# Designing an antibody Fv against a bacterial RelE/StbE family toxin

Target, a RelE/StbE family addiction module toxin: MIKSFADSETEKIWKGYKSSKLPPEIHKRAFAKLLIINSAEKEDDLRIPPGNKFEHLLGDLKDYYSIRINNQWRIQFKFLNNEAYEVQIVDYH

Starting Fv: VH: EVQLLESGGGLVQPGGSLRLSCAASGFTFLPILLSWVRQAPGKGLELVSDIEDSSLDGATYYSDSVKDRFTISRDDSKNTLYLQMNSLRAEDTAVYYCTVLTLRYGTYWGQGTLVTVSS VL: DIQLTQSPSSLSASVGDRVTITCRASQSLAGYGSNLLHWYQQKPGKAPKLLIYRISNLQSGVPSRFSGSGSGTDFTLTISSLQPEDFATYYCQHYDKDHATFGGGTKVEIK

This is the structural model for those sequences.
Amino acid sequence: MIKSFADSETEKIWKGYKSSKLPPEIHKRAFAKLLIINSAEKEDDLRIPPGNKFEHLLGDLKDYYSIRINNQWRIQFKFLNNEAYEVQIVDYH
Amino acid sequence: EVQLLESGGGLVQPGGSLRLSCAASGFTFLPILLSWVRQAPGKGLELVSDIEDSSLDGATYYSDSVKDRFTISRDDSKNTLYLQMNSLRAEDTAVYYCTVLTLRYGTYWGQGTLVTVSS
Amino acid sequence: DIQLTQSPSSLSASVGDRVTITCRASQSLAGYGSNLLHWYQQKPGKAPKLLIYRISNLQSGVPSRFSGSGSGTDFTLTISSLQPEDFATYYCQHYDKDHATFGGGTKVEIK
């Protein structure tokens, strides 16, 4: 279950509001990906479906995971005790 | 209640074609992965193909045994999953099940449709 | 790709017996959705029915005599006291990183 967001724009998407800072074309898929994160019981659940391209991040972000929205955008989060924290839509170039 | 209803099975000669359909209804959770699974007479279960929901990435997968002969697709307006089967072989004889993995990672199965490939 | 081997391929048992079925993966499932192993029951002429999802969670409406456990490469379905309606074929399934893979099945027969 999602317990916190790292920014207001991601929280707007989750609550069903438009974001002026995030591309409109990713809003629907971003919301669907957030639903998947919210339903996960363990981080490994997020390996399915395979289009998530689930990753455990490295370096300064080693406590974080990500799943793919498209070639440019991902959702980054911590996952702990069946809950997601600091959930954020991020630009991955 | 979730319902999956397969149709389009039948008797066909080797080299022939069939198109299977699966009408889906009653989902309260987002479908994640929609699949065709087959079972040859007296044999186990085998994944044929799957497709991610269109609200996700829409990625497809095919088992090696059907690659380049079968095509999975869906029509979102009709909430229907399809399997186009070309160049059918005797070893494709099986009951074909439509299956759906949902957001809660529960699975749903249809009742199956029989495809018989025989001279 | 990960392959699942079930054992035994068949067994005979009496009502009231404890039955244990094993599913072994060709490599550790850690790092491949280690939690995404499911168990199905199939009776002749019927579609498979989900019993256990994510190793050990009972599907709604499944009797508590069914249980699942395991990790790594070795997974087990247990029926604590076999009932007449439990004579069926049982399959394990894992979602590999790309697709579903099924075990070969275990047929549970009377006697």
């Amino acid at each position: 279950m999602i317990k916190s967001f790292a920014d207001s724009e991601t929280e707007k998407i989750w609550k069903g509001y438009k974001s002026s800072k995030l591309p409109p074309e990713i809003h629907k898929r971003a919301f669907a990906k957030l639903l998947i994160i919210n339903s996960a019981e363990k981080e490994d659940d997020l390996r399915i479906p395979p289009g998530n391209k689930f990753e455990h991040l490295l370096g300064d972000l080693k406590d974080y995971y990500s799943i793919r929205i498209n070639n440019q955008w991902r959702i980054q989060f911590k996952f702990l005790n069946n809950e997601a924290y600091e959930v954020q839509i991020v630009d991955y170039h | 209640e979730v319902q999956l209803l397969e149709s389009g099975g039948g008797l066909v000669q080797p080299g022939g074609s069939l198109r299977l359909s699966c009408a889906a209804s009653g989902f309260t959770f987002l479908p994640i992965l929609l699949s065709w699974v087959r079972q040859a007479p007296g044999k186990g279960l085998e994944l044929v193909s799957d497709i991610e929901d269109s609200s996700l990435d829409g990625a497809t997968y095919y088992s090696d045994s059907v690659k380049d002969r079968f095509t999975i697709s869906r029509d979102d307006s009709k909430n229907t999953l399809y399997l186009q089967m070309n160049s059918l072989r005797a070893e494709d004889t099986a009951v074909y099940y439509c299956t759906v993995l949902t957001l809660r990672y529960g699975t749903y199965w249809g009742q199956g449709t029989l495809v018989t490939v025989s001279s | 790709d990960i392959q699942l081997t079930q054992s035994p391929s068949s067994l005979s048992a009496s009502v009231g017996d404890r039955v244990t079925i094993t599913c072994r993966a060709s490599q550790s499932l850690a790092g491949y959705g280690s939690n995404l192993l499911h168990w199905y029951q199939q009776k002749p002429g019927k579609a498979p029915k989900l019993l256990i999802y994510r190793i050990s969670n009972l599907q709604s409406g499944v009797p508590s005599r069914f249980s699942g456990s395991g990790s790594g490469t070795d997974f087990t379905l247990t029926i604590s006291s076999l009932q007449p309606e439990d004579f069926a074929t049982y399959y394990c399934q894992h979602y590999d990183k790309d697709h579903a893979t099924f075990g070969g099945g275990t047929k549970v027969e009377i006697k």

The site ran from a helical face (R29, A32, K33, L35, I36, S39) through a charged stretch (E41, K42, D44, D45, R47) to I48, P49, P50 and G51. Binder residues are marked VH or VL and numbered sequentially along each chain; unmarked residues are the target's.

All structures and effects came from comparing computer predictions, and nothing was measured.

## 1. VH L103I

VH L103, in CDR-H3, lay against L35, I36 and S39. The swap was predicted to boost binding and became the running best. Isoleucine kept I36 and S39 but lost L35, so the gain may reflect a better-fitting shape.

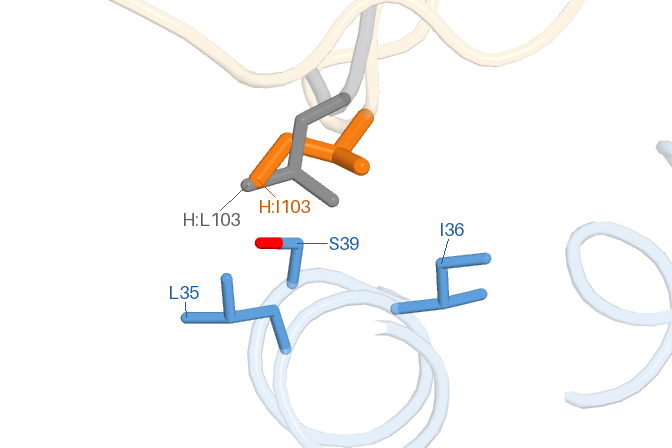
VH L103I near target L35, I36 and S39, with the old side chain gray, the new one orange and target residues blue. Throughout, dashed lines are the polar contacts of just the one model drawn; the description keeps to bonds found in a majority of the models.

## 2. VH L33R/S55Y/D57Y

VH L33 grazed I48, VH S55 grazed R29 and A32, and VH D57 formed salt bridges with R29, K33 and R68. The modelled interaction got far weaker. No reliable pose emerged, perhaps because the larger side chains crowded the interface.

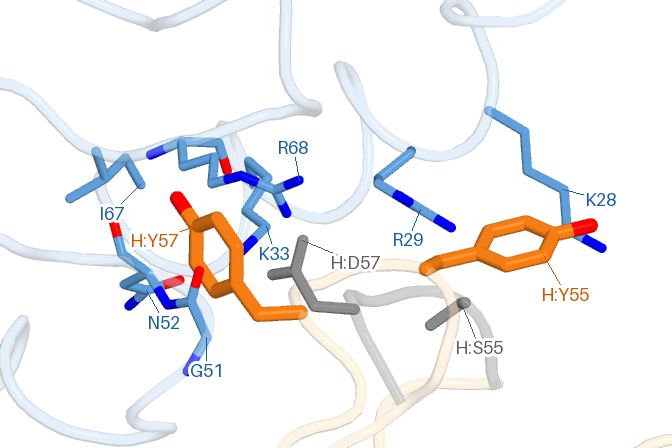
VH S55Y/D57Y overlaid on the earlier pose, near target K28, R29, K33 and R68.

## 3. VH D57L

Besides its salt bridges, VH D57 in CDR-H2 rested on G51. With leucine there, the Fv was predicted to bind far more weakly. It could not be placed with confidence; a bulky hydrocarbon probably sits badly among these charged residues.

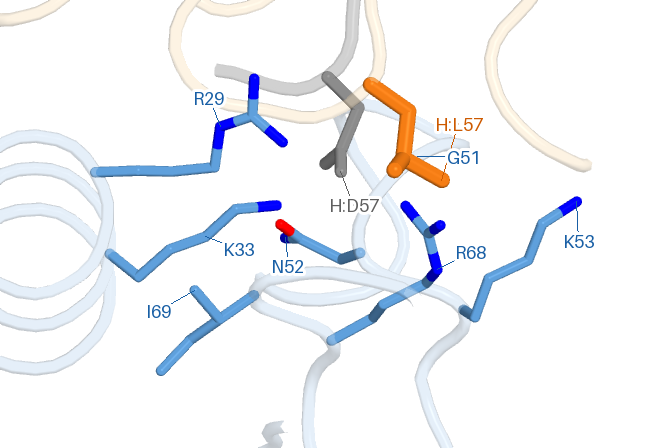
VH D57L overlaid on the earlier pose, near target R29, K33, G51 and R68.

## 4. VL N35V

VL N35, in CDR-L1, had no consistent target contact in the running best. Valine was predicted to diminish binding greatly. It made no steady contact either, and VH I103 picked up L35, so the contacts leave the loss unexplained.

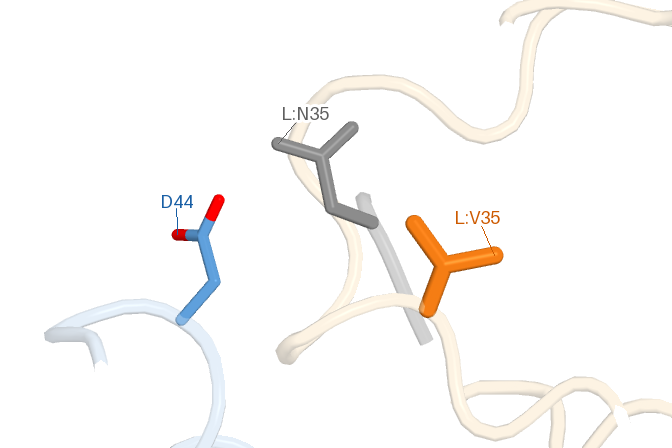
VL N35V near target D44.

## 5. VL S34E/L36R/R54D

VL S34 brushed D44, VL L36 packed against D45 and I48, and VL R54 paired with E41 and D45. The modelled interaction got weaker. VL E34 still brushed D44, VL R36 lay on D44 and I48, and VL D54 paired with K42. Adding acids to an acidic patch may have hurt, though no swap was isolated.

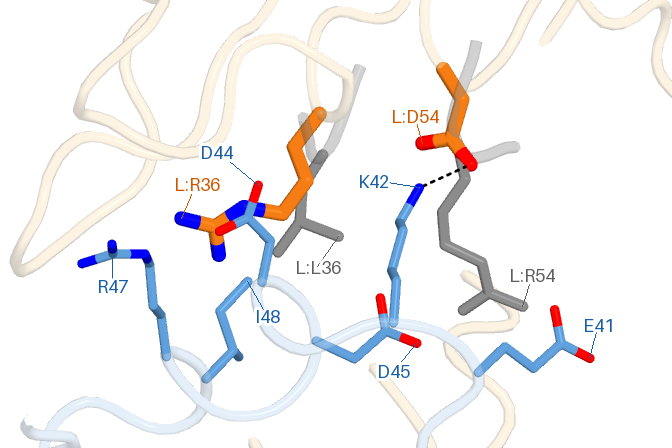
VL L36R/R54D near target E41, K42, D44, D45 and I48.

## 6. VH S55D

VH S55 made only glancing contact with R29 and A32. Aspartate left predicted binding about the same. It formed a salt bridge with K28, possibly too exposed to water to add much.

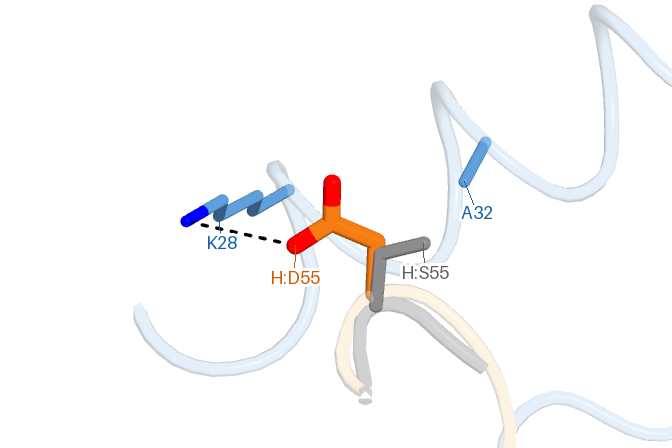
VH S55D near target K28 and A32.

## 7. VL G33H/Y95I

VL G33 skimmed D44 and R47, while VL Y95 in CDR-L3 leaned on I48. This pair was predicted to bind much more weakly. The pose became uncertain; losing either glycine's flexibility or the aromatic ring could be responsible.

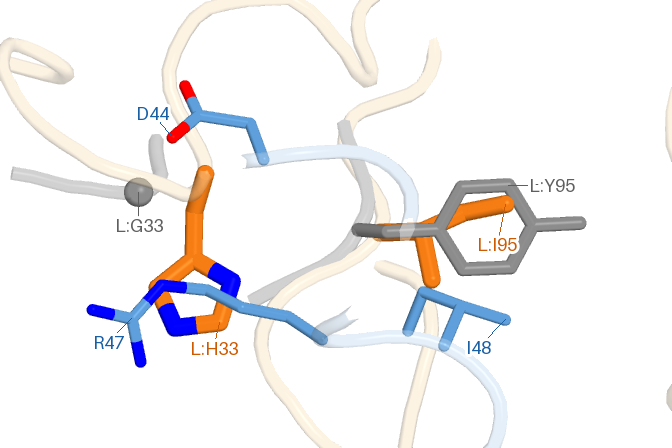
VL G33H/Y95I overlaid on the earlier pose, near target D44, R47 and I48.

## 8. VH L56R/L101N

VH L56 nestled against A32, K33 and I36, its backbone hydrogen-bonded to R29, and VH L101 grazed I48. The swaps were predicted to diminish binding sharply. No dependable pose remained. Arginine beside R29 and K33 is a plausible cause, but both swaps removed hydrophobic surface.

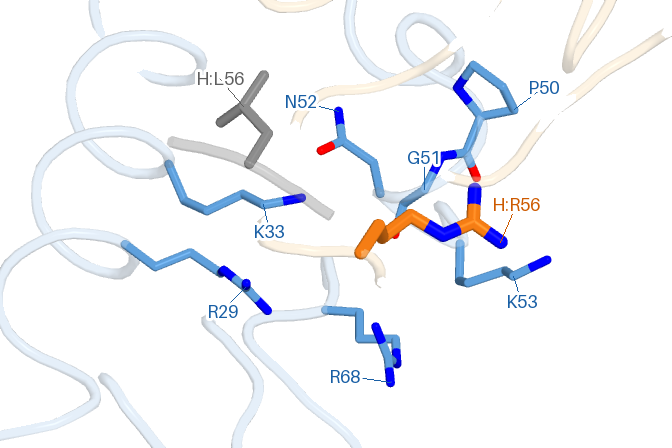
VH L56R overlaid on the earlier pose, near target R29, K33 and R68.

## 9. VH L33Y/D57N

VH L33 lightly touched I48, and VH D57 paired with R29, K33 and R68. The Fv was predicted to bind more weakly. VH Y33 brushed P49 and P50, while VH N57 kept only a hydrogen bond to R29. The pose shifted, adding contacts with I36, K28 and D45 but breaking the bond from VH E52 to G51 and the packing of VL R54 on E41. Either swap may have driven the shift.

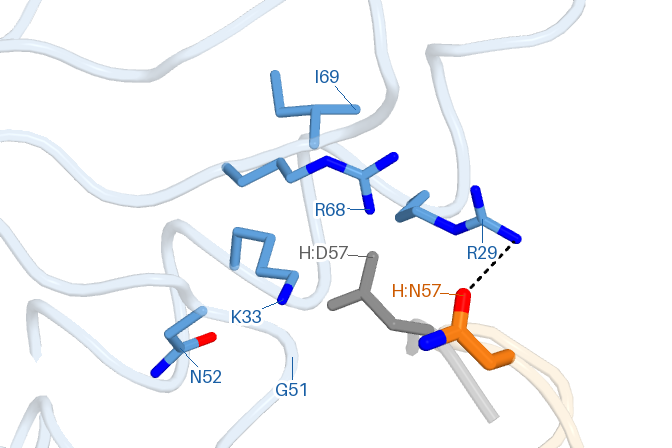
VH D57N near target R29, K33, G51 and R68.

## 10. VH Y105F and VL G31K

VH Y105 packed on D45 and I48 and hydrogen-bonded to their backbones; VL G31 had no steady contact. The modelled interaction got stronger, and both swaps joined the running best. VH F105 retained only the D45 packing, while the VL K31 backbone bonded to R47 and VL L36 gained contact with R47. A better-seated CDR-L1 may have outweighed the lost hydroxyl.

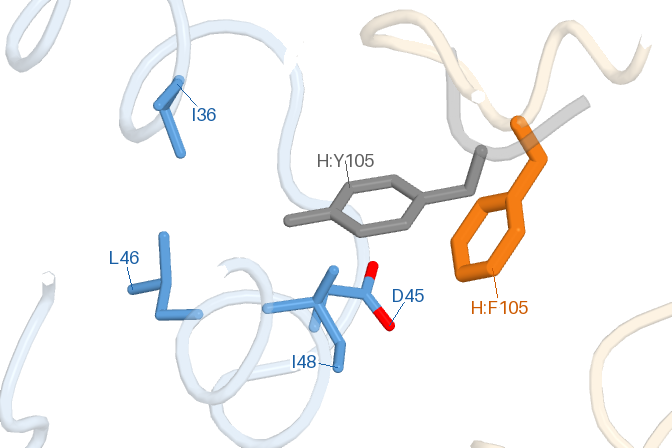
VH Y105F near target I36, D45, L46 and I48.

## 11. VH D57G and VL N57S/D96S

VH D57 still held its salt bridges, whereas VL N57 and VL D96 made no regular contact. Together the swaps were predicted to boost binding, and all were carried forward. VH G57 only grazed R29, and neither serine engaged the target. The VH L56 backbone bond moved from R29 to K33, and the backbones of VL S34 and VL N35 bonded to D44. The salt bridges thus proved dispensable here. Glycine may have let CDR-H2 resettle, but the credit cannot be divided.

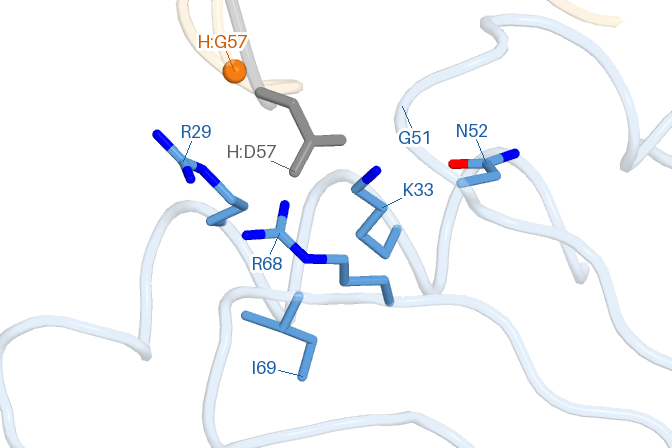
VH D57G near target R29, K33, G51 and R68.

## 12. VH S55D

In the updated running best, VH S55 still just brushed R29 and A32. Predicted binding was again essentially unchanged. Aspartate packed and paired with K28, suggesting that this peripheral charge pair contributes little.

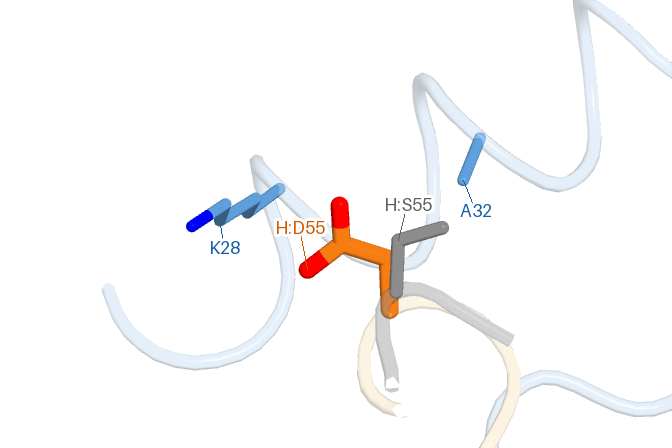
VH S55D near target K28 and A32.

## 13. VL Y95K

The VL Y95 ring rested against I48. Lysine made the modelled interaction weaker. It still reached I48, but the backbone bonds from VH L56 to K33 and from VL S34 and VL N35 to D44 disappeared. A rigid ring probably braces the interface better than a flexible chain.

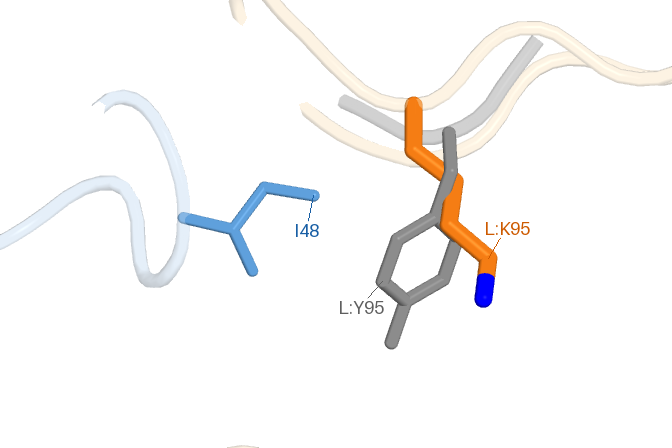
VL Y95K near target I48.

## 14. VL L36R

VL L36 was tucked among D44, R47 and I48. On its own, arginine was predicted to diminish binding severely. It kept R47 and I48 but lost D44, as did VL S34 and VL N35. A long, positive side chain beside R47 may have displaced CDR-L1, which could also have contributed in step 5.

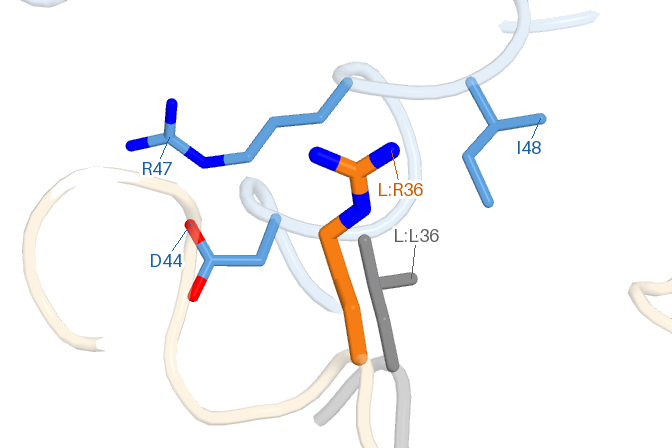
VL L36R near target D44, R47 and I48.

## 15. VH G57S and VL D98N

VH G57 skimmed R29, and VL D98 skimmed P50. The variant was predicted to bind more weakly. VH S57 brushed R29 and G51, VL N98 and VH E52 packed on P50, and the VH L56 backbone bond returned from K33 to R29. That return hints that glycine supported the preferred loop shape, although neither swap was tested alone.

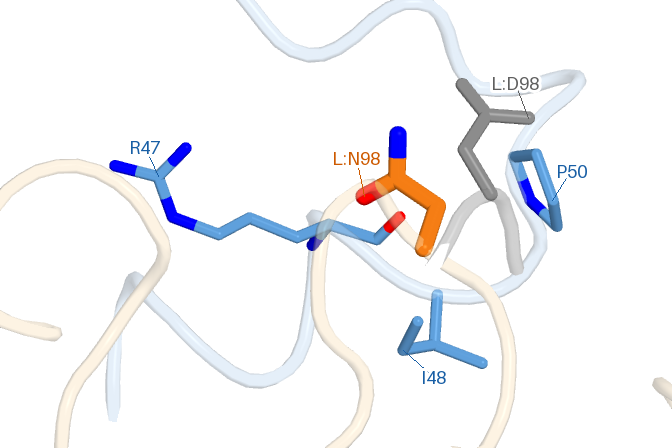
VL D98N near target R47, I48 and P50, with the old binder overlaid on the new pose.

## The final design

The best design came from step 11 and carried VH D57G/L103I/Y105F and VL G31K/N57S/D96S. It was predicted to bind far more tightly than the starting Fv, with a confidently modelled interface.

Final Fv: VH: EVQLLESGGGLVQPGGSLRLSCAASGFTFLPILLSWVRQAPGKGLELVSDIEDSSLGGATYYSDSVKDRFTISRDDSKNTLYLQMNSLRAEDTAVYYCTVLTIRFGTYWGQGTLVTVSS VL: DIQLTQSPSSLSASVGDRVTITCRASQSLAKYGSNLLHWYQQKPGKAPKLLIYRISSLQSGVPSRFSGSGSGTDFTLTISSLQPEDFATYYCQHYSKDHATFGGGTKVEIK

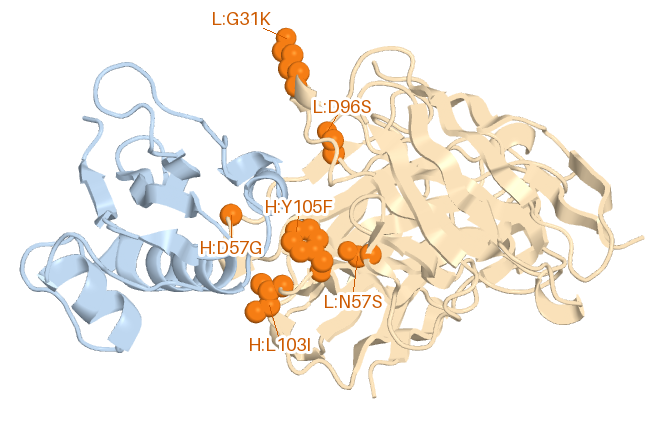
The final complex, with the target pale blue, the binder pale orange and side chains that differ from the start as orange spheres.

## What this target wants

The predictions favor aliphatic side chains on the helical face: VH L56 against A32, K33 and I36, VH I103 against I36 and S39, and VH L30 against L35. Around I48 and P49, they favor VH I32, VL L36 and an aromatic VL Y95.

The favored polar contacts are VL R54 with E41 and D45, VH E52 with G51, and backbone bonds from VL K31 to R47 and from VL S34 and VL N35 to D44. Glycine at VH 57 and phenylalanine at VH 105 belong to the best combination, though neither was tested alone.

The predictions argue against leucine at VH 57, valine at VL 35, arginine at VL 36 and lysine at VL 95, and show no benefit from an extra salt bridge to K28.